Interviewer: The target is a family 25 glycosyltransferase from Paraburkholderia, possibly just one domain of it: MRAFIISLKDSQCESNKEIASILEQGRFEANFIDAVYGPGLSAKEYFVAVRKYFNAGNSLVTPSELGCALSHKKAYEAFLRTGDSHALILEDDVILEANACEKIQRIMGQFGNFEGYLHLGGIEGLLESFGRVGGTICCEVPPVFKVNRSDLRYLYRTVGYVISSAFAKKIVNLMDQDMFVIDDFSHIRQSVQIGEFYFANIVKHPVDPRASSIQSERDLKGSRRASSKLAARIYRKLAMRIEREIDIALRSREKIINQLRAIDAGSLPLE

The starting binder is a nanobody, numbered sequentially along its chain: QVQLQESGGGLVQAGGSLRLSCAASGNIFAFISIGWYRQAPGKEREFVAAIWSSGDTDYADSVKGRFTISRDNAKNTVYLQMNSLKPEDTAVYYCASYSGDYWGQGTQVTVSS

Modelled complex:
Amino acid sequence: MRAFIISLKDSQCESNKEIASILEQGRFEANFIDAVYGPGLSAKEYFVAVRKYFNAGNSLVTPSELGCALSHKKAYEAFLRTGDSHALILEDDVILEANACEKIQRIMGQFGNFEGYLHLGGIEGLLESFGRVGGTICCEVPPVFKVNRSDLRYLYRTVGYVISSAFAKKIVNLMDQDMFVIDDFSHIRQSVQIGEFYFANIVKHPVDPRASSIQSERDLKGSRRASSKLAARIYRKLAMRIEREIDIALRSREKIINQLRAIDAGSLPLE
Amino acid sequence: QVQLQESGGGLVQAGGSLRLSCAASGNIFAFISIGWYRQAPGKEREFVAAIWSSGDTDYADSVKGRFTISRDNAKNTVYLQMNSLKPEDTAVYYCASYSGDYWGQGTQVTVSS
Repeated sequence: MRAFIISLKDSQCESNKEIASILEQGRFEANFIDAVYGPGLSAKEYFVAVRKYFNAGNSLVTPSELGCALSHKKAYEAFLRTGDSHALILEDDVILEANACEKIQRIMGQFGNFEGYLHLGGIEGLLESFGRVGGTICCEVPPVFKVNRSDLRYLYRTVGYVISSAFAKKIVNLMDQDMFVIDDFSHIRQSVQIGEFYFANIVKHPVDPRASSIQSERDLKGSRRASSKLAARIYRKLAMRIEREIDIALRSREKIINQLRAIDAGSLPLE
Repeated sequence: QVQLQESGGGLVQAGGSLRLSCAASGNIFAFISIGWYRQAPGKEREFVAAIWSSGDTDYADSVKGRFTISRDNAKNTVYLQMNSLKPEDTAVYYCASYSGDYWGQGTQVTVSS
């Protein structure tokens, strides 16, 4: 299976050489994708790309968020040119532990005919949001969960995932119509009706908040949403509070984080 | 919505040249990958050439070295320069988005022997 590594850095830099070495030892063909530097886009390119998503009442896409989305689009197009059924997509700040590739290969051996998006983790520093993500286990060794569709709004990051070709093609088609924040999985789900979202806790992400240029722009922006009609904003906030209270009262043991903690406590060994 | 329109087709003698144009209307053309396809009478539509949003190009083996695809993002246009034309190149030529959701109307290319 091919892996596509999105990087602004030279593929020959030490961190990228390390990622490539780990992937090749794990029987992945490593392919580097030159990332789009979003802040380097012209104002015309930026405004044209983001205006439709913003006018629909969503948050303003930052320059770095646009660059990230375009970079993932480049990776999808490179993947689709191969004719392969699935690809591993990585950002260059991924942390691959020694057994990560073996775990991914084991998942693909047991579950490799899946249609959709397999999120591989990297949720460090996001425990408040990720703690609200529920799912149903569908593979046990290593654990893979089907993510509850209503909880996709709490799932973030694109540091590592496996994607099917049909799902990637649908995302490219959606991007040809309107650019969006690439980890807005709820937005993707609303428009792409094939496949499912899955989660496995395989890869890591740096915990330093300053390690991500996307997070720095989001912090300066002060909000995930730039504007919306006042009534729509109030409705969304109320709906989120109601869903949080229901989640706390009724669904705590369905949360993926709690299921993973039970596995780590020795309920099931992780191989 | 992206809309695509071909032009530049016509009748040409073998060994001649034509330049096809694919004009796009849409707000994000620079980020869209565009391909040329052709269909001869009684045959299935076949891939000819593609230019990706990255700027990378791909060609069918039958046209490599004779055809050149390019894009002008300022004009929202993709070009197919066709040189050393052969009777076997006779077809209706279509431009399309890579996703396959947006197609032009087609332009006839006829290469006489």

Where do they meet?

Designer: On a mostly helical surface of the target, including Glu45, Ala49, Leu70, Lys73, Glu77, Arg81, Asn173, Asp176 and Gln177. All three of the binder's CDR loops take part. Every structure and binding effect we discuss is computed, not measured.

Interviewer: Does I28T, in CDR1, make the binder stickier?

Designer: No, it is predicted to be less sticky. Ile28 rests against the target's Ala49, and with threonine the model cannot place the binder reliably. A smaller, more polar side chain probably suits this nonpolar contact poorly.

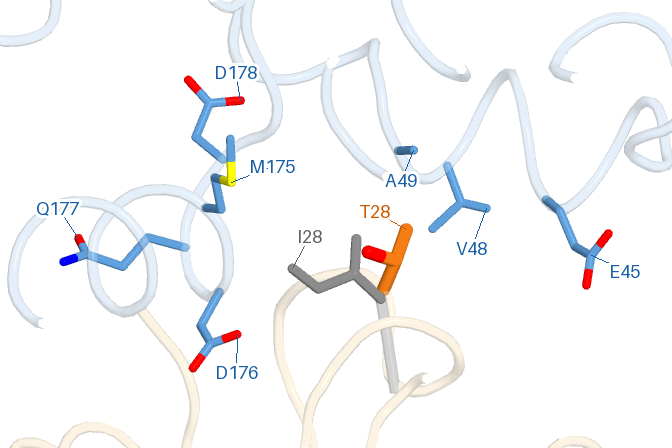
I28T beside target Glu45, Val48 and Ala49, with the old side chain gray, the new one orange and target residues blue. The close-ups each come from a single predicted structure, whose polar contacts are dashed; only those that persist from model to model count as bonds in the text.

Interviewer: What does I32A do to predicted binding?

Designer: Decline. Ile32, also in CDR1, only grazes the target's Lys73 and Asp176, yet alanine leaves the binding position uncertain. Such light contacts hardly explain that; perhaps the isoleucine supports the loop's shape.

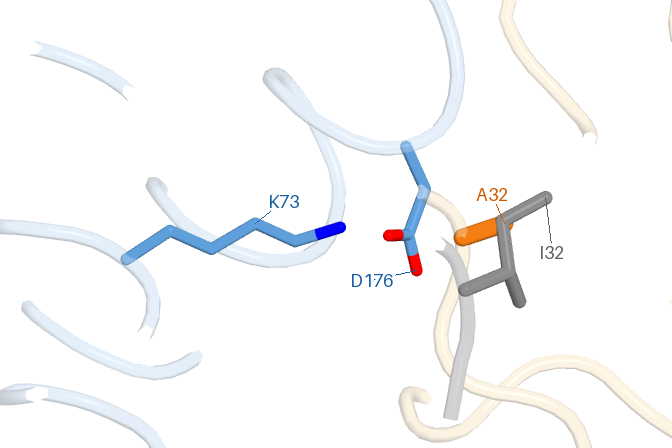
I32A with target Lys73 and Asp176.

Interviewer: Would S97L, in CDR3, give a stronger or weaker candidate?

Designer: Stronger, the model suggests, and it becomes the current lead. Ser97 has no lasting contact, whereas leucine reaches the target's Asp176, plausibly filling a gap. Hydrogen bonds also appear elsewhere, from binder Asn27 to the backbone of Asp176 and from the backbone of binder Thr57 to target Arg81.

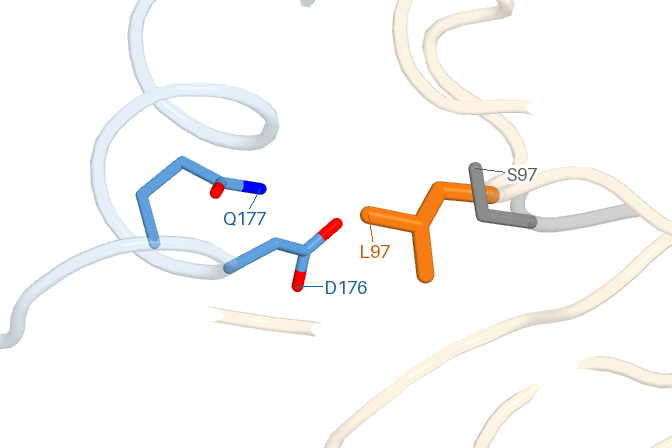
S97L with target Asp176 and Gln177.

Interviewer: Summarise the effect of N27I on that lead.

Designer: Essentially unaltered binding is predicted, so we keep Asn27. This CDR1 replacement trades the hydrogen bond to the target's Asp176 backbone for packing against the same residue. The two contacts seem to be worth about the same.

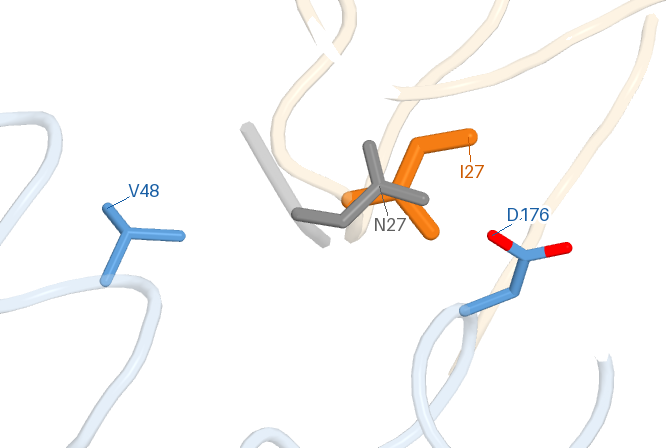
N27I with target Val48 and Asp176.

Interviewer: Does W52R, in CDR2, raise binding?

Designer: It doesn't; predicted binding falls sharply. Trp52 lies against the target's Glu77 and Arg81, and with arginine no dependable arrangement emerges. Arginine could in principle pair with Glu77, but it gives up the broad ring and brings positive charge near Arg81, either of which may hurt.

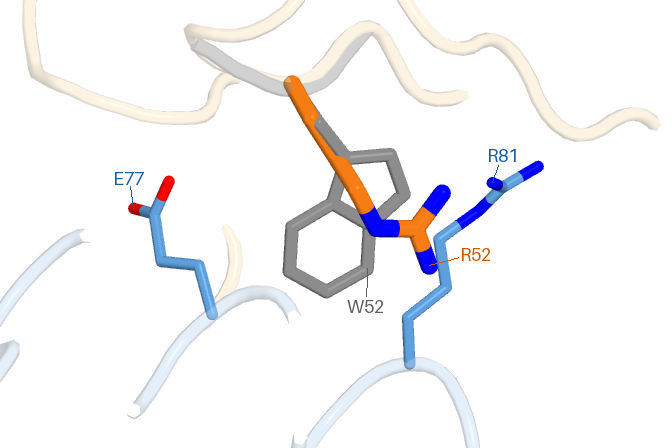
W52R laid onto the earlier design's pose, with target Glu77 and Arg81.

Interviewer: Does I28L make the binder stickier?

Designer: Yes, by prediction, and it becomes the current lead. Leucine keeps isoleucine's contacts with target Glu45 and Ala49 and also reaches Leu70. Next door, binder Asn27 shifts its hydrogen bond from the backbone of Asp176 to that of Glu45, and settles against Glu45 and Val48. Taken with the threonine result, this suggests the position needs a nonpolar side chain and is sensitive to its shape.

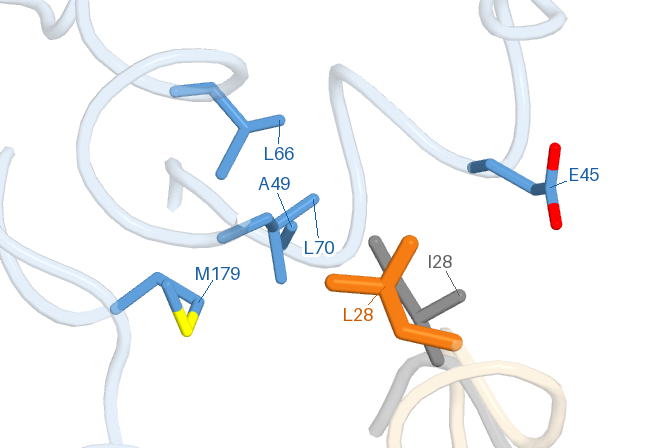
I28L with target Glu45, Ala49, Leu66, Leu70 and Met179.

Interviewer: How would you briefly describe the effect of S33G, in CDR1?

Designer: A steep predicted decline. Ser33 hydrogen-bonds to the target's Glu77. With glycine, the binder's backbone bonds to Glu77 at positions 33 and 53, but the hydrogen bonds from Asn27 to Glu45 and Thr57 to Arg81 disappear. Backbone bonding seems a poor substitute for the hydroxyl, and glycine may loosen the loop.

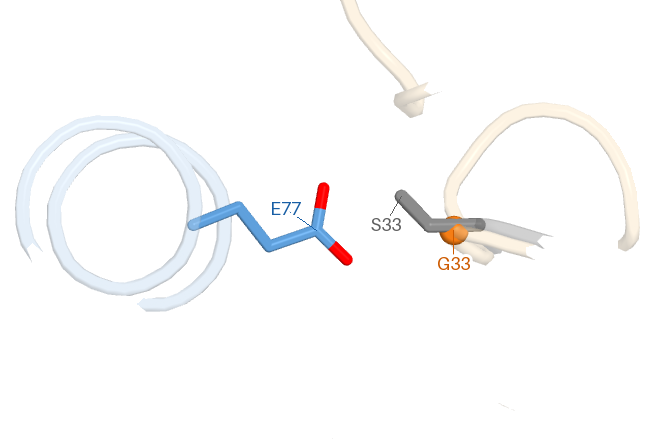
S33G with target Glu77.

Interviewer: Would A30R make a stronger or weaker candidate?

Designer: Neither; it looks equivalent in the model, and Ala30 stays. This CDR1 alanine has no regular partner, while arginine forms a salt bridge with target Glu45. Meanwhile binder Tyr98 loses contact with target Lys169. That loss, or the cost of taking charges away from water, may offset the new pairing.

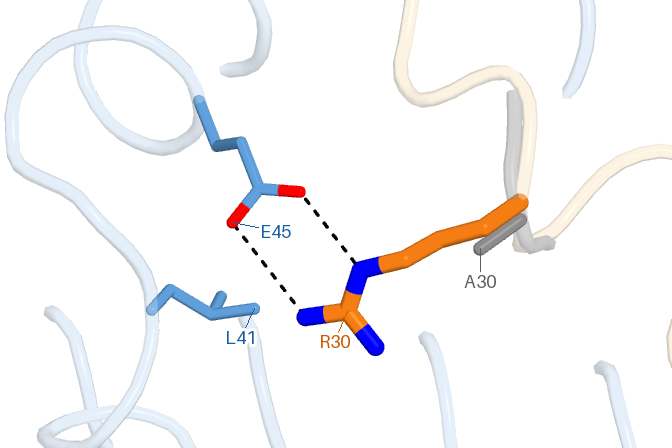
A30R with target Leu41 and Glu45.

Interviewer: Sum up D101V, in CDR3.

Designer: Enhanced binding is predicted, making this the current lead. Asp101 touches and hydrogen-bonds to the target's Asn173. Valine gives up the bond but sits against both Asn173 and Gln177, while binder Leu28 slips off target Leu70. The wider packing may help, as may removing a negative charge near the target's Asp176.

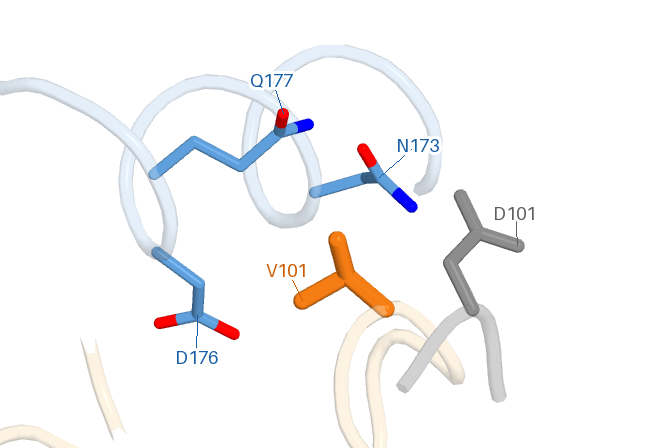
D101V with target Asn173, Asp176 and Gln177.

Interviewer: Does G26D raise binding?

Designer: No, it lowers predicted binding a great deal. Gly26, at the start of CDR1, makes no consistent target contact, yet with aspartate the model finds no convincing fit. No lost contact accounts for this. The loop may need a backbone shape that glycine adopts more easily.

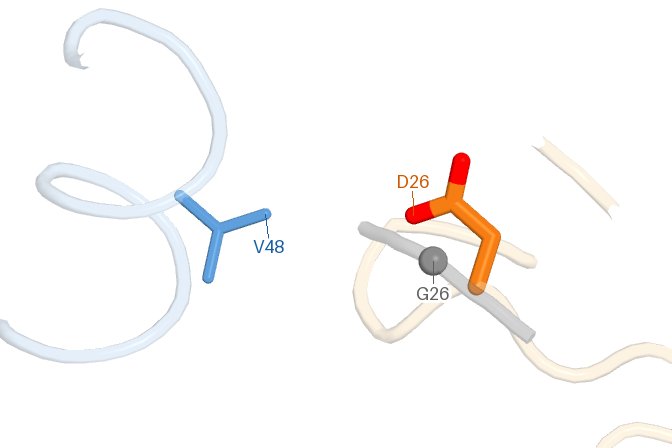
G26D with target Val48.

Interviewer: Is the binder stickier with Y98L, in CDR3?

Designer: Yes, according to the model, and this is now the current lead. Tyr98 leans on the target's Leu80, while leucine has no stable contact with the target. The contacts leave this gain unexplained.

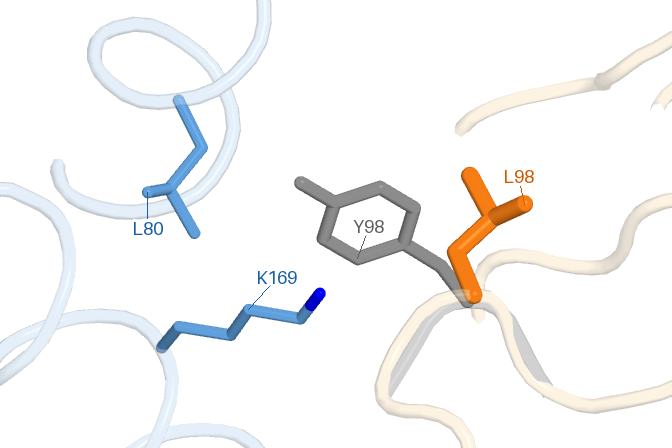
Y98L with target Leu80 and Lys169.

Interviewer: Give me a short verdict on S33Y.

Designer: A large decline in predicted binding. In place of serine's hydrogen bond to target Glu77, we get a complex the model cannot settle on. Tyrosine has a hydroxyl too, but at the end of a bulky ring. Since glycine also fares badly, the position seems to need a hydrogen-bond donor of about serine's size.

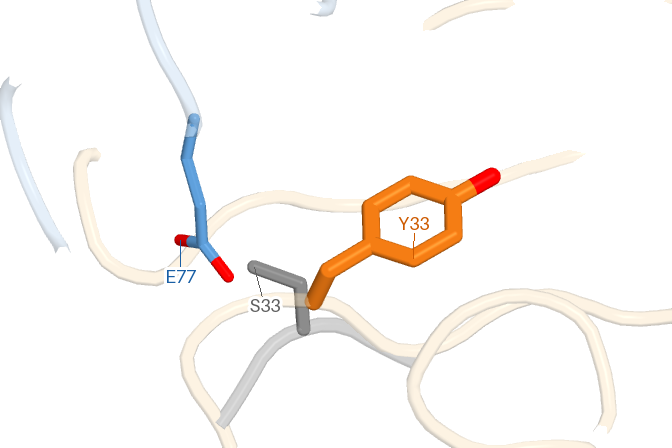
S33Y laid onto the earlier design's pose, with target Glu77.

Interviewer: Does the reversal L97S give a stronger or weaker candidate?

Designer: Weaker, by prediction, so leucine stays. Serine only brushes the target's Asp176, and the backbone of binder Ser99 loses its hydrogen bond to target Asn173. Binder Tyr102 moves against Asp176 and bonds to its backbone, apparently without making up the loss. This step suggests Leu97 still contributes alongside the later replacements.

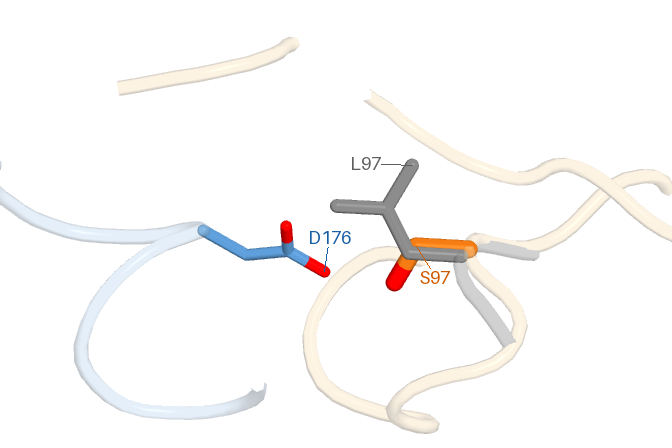
L97S with target Asp176.

Interviewer: Summarise what D56N, in CDR2, does.

Designer: Reduced binding is expected. Asp56 both touches the target's Arg81 and forms a salt bridge with it. Asparagine, similar in size but neutral, keeps only the packing, which points to the charge as the useful feature.

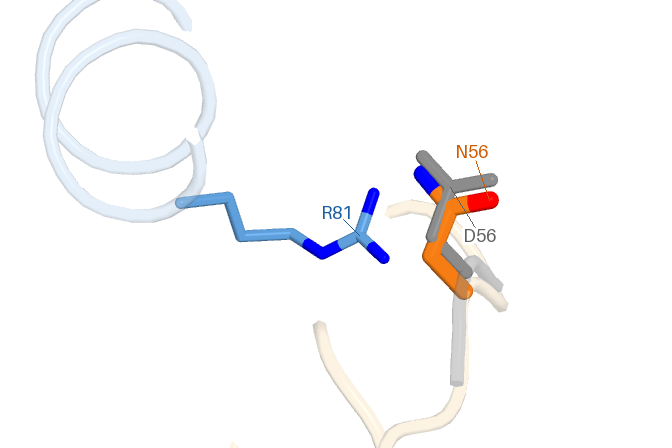
D56N with target Arg81.

Interviewer: Does D58Q, also in CDR2, raise binding?

Designer: It doesn't; it lowers it in the model. Asp58 also forms a salt bridge with target Arg81, whereas glutamine scarcely reaches that residue, and the backbone hydrogen bond from binder Thr57 goes too. Charge probably matters again, although the side chain's length also changes.

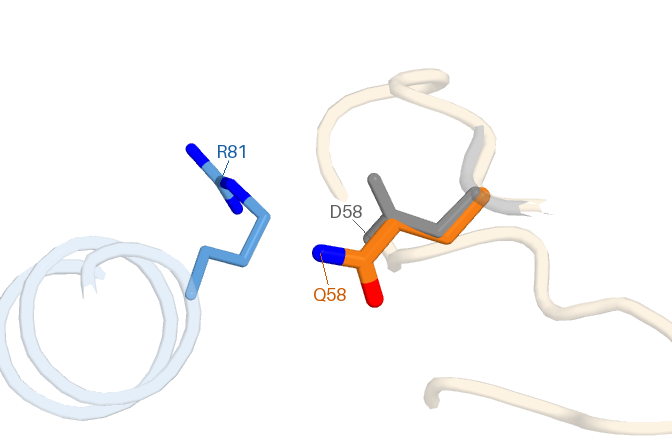
D58Q with target Arg81.

Interviewer: Which design comes out best overall?

Designer: The one carrying I28L+S97L+Y98L+D101V. It is predicted to bind far better than the start, with a confidently modelled interface. Its sequence is: QVQLQESGGGLVQAGGSLRLSCAASGNLFAFISIGWYRQAPGKEREFVAAIWSSGDTDYADSVKGRFTISRDNAKNTVYLQMNSLKPEDTAVYYCALLSGVYWGQGTQVTVSS

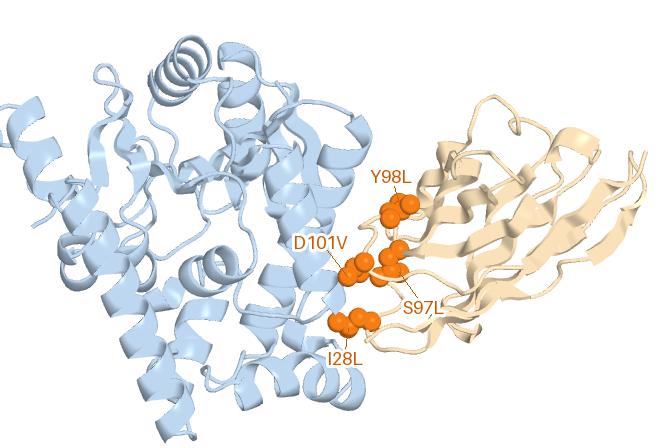
The final complex, with the target pale blue, the binder pale orange and side chains that differ from the start as orange spheres.

Interviewer: What does this target want from a binder?

Designer: Around the target's Glu77 and Arg81, the predictions favor a precise polar fit: the binder's small Ser33 bonding to Glu77, Trp52 lying against both, and negative charges at 56 and 58 pairing with Arg81. Binder Ser53 and Thr57 add hydrogen bonds, though neither is tested by replacement.

Elsewhere they favor aliphatic side chains, even against polar residues: binder Leu28 on target Glu45 and Ala49, Leu97 on Asp176, and Val101 on Asn173 and Gln177. Leucine is also preferred to tyrosine at 98, for unclear reasons. Binder Phe31, against target Val36, Leu41 and Leu70, and Ser99, bonding to Asn173 and Asp176, round out the interface but remain untested.

The predictions argue against neutralising the binder's Asp56 or Asp58, removing or greatly enlarging the Ser33 side chain, and placing arginine at 52 or threonine at 28. They also favor keeping Gly26 and Ile32, although these make little or no contact with the target.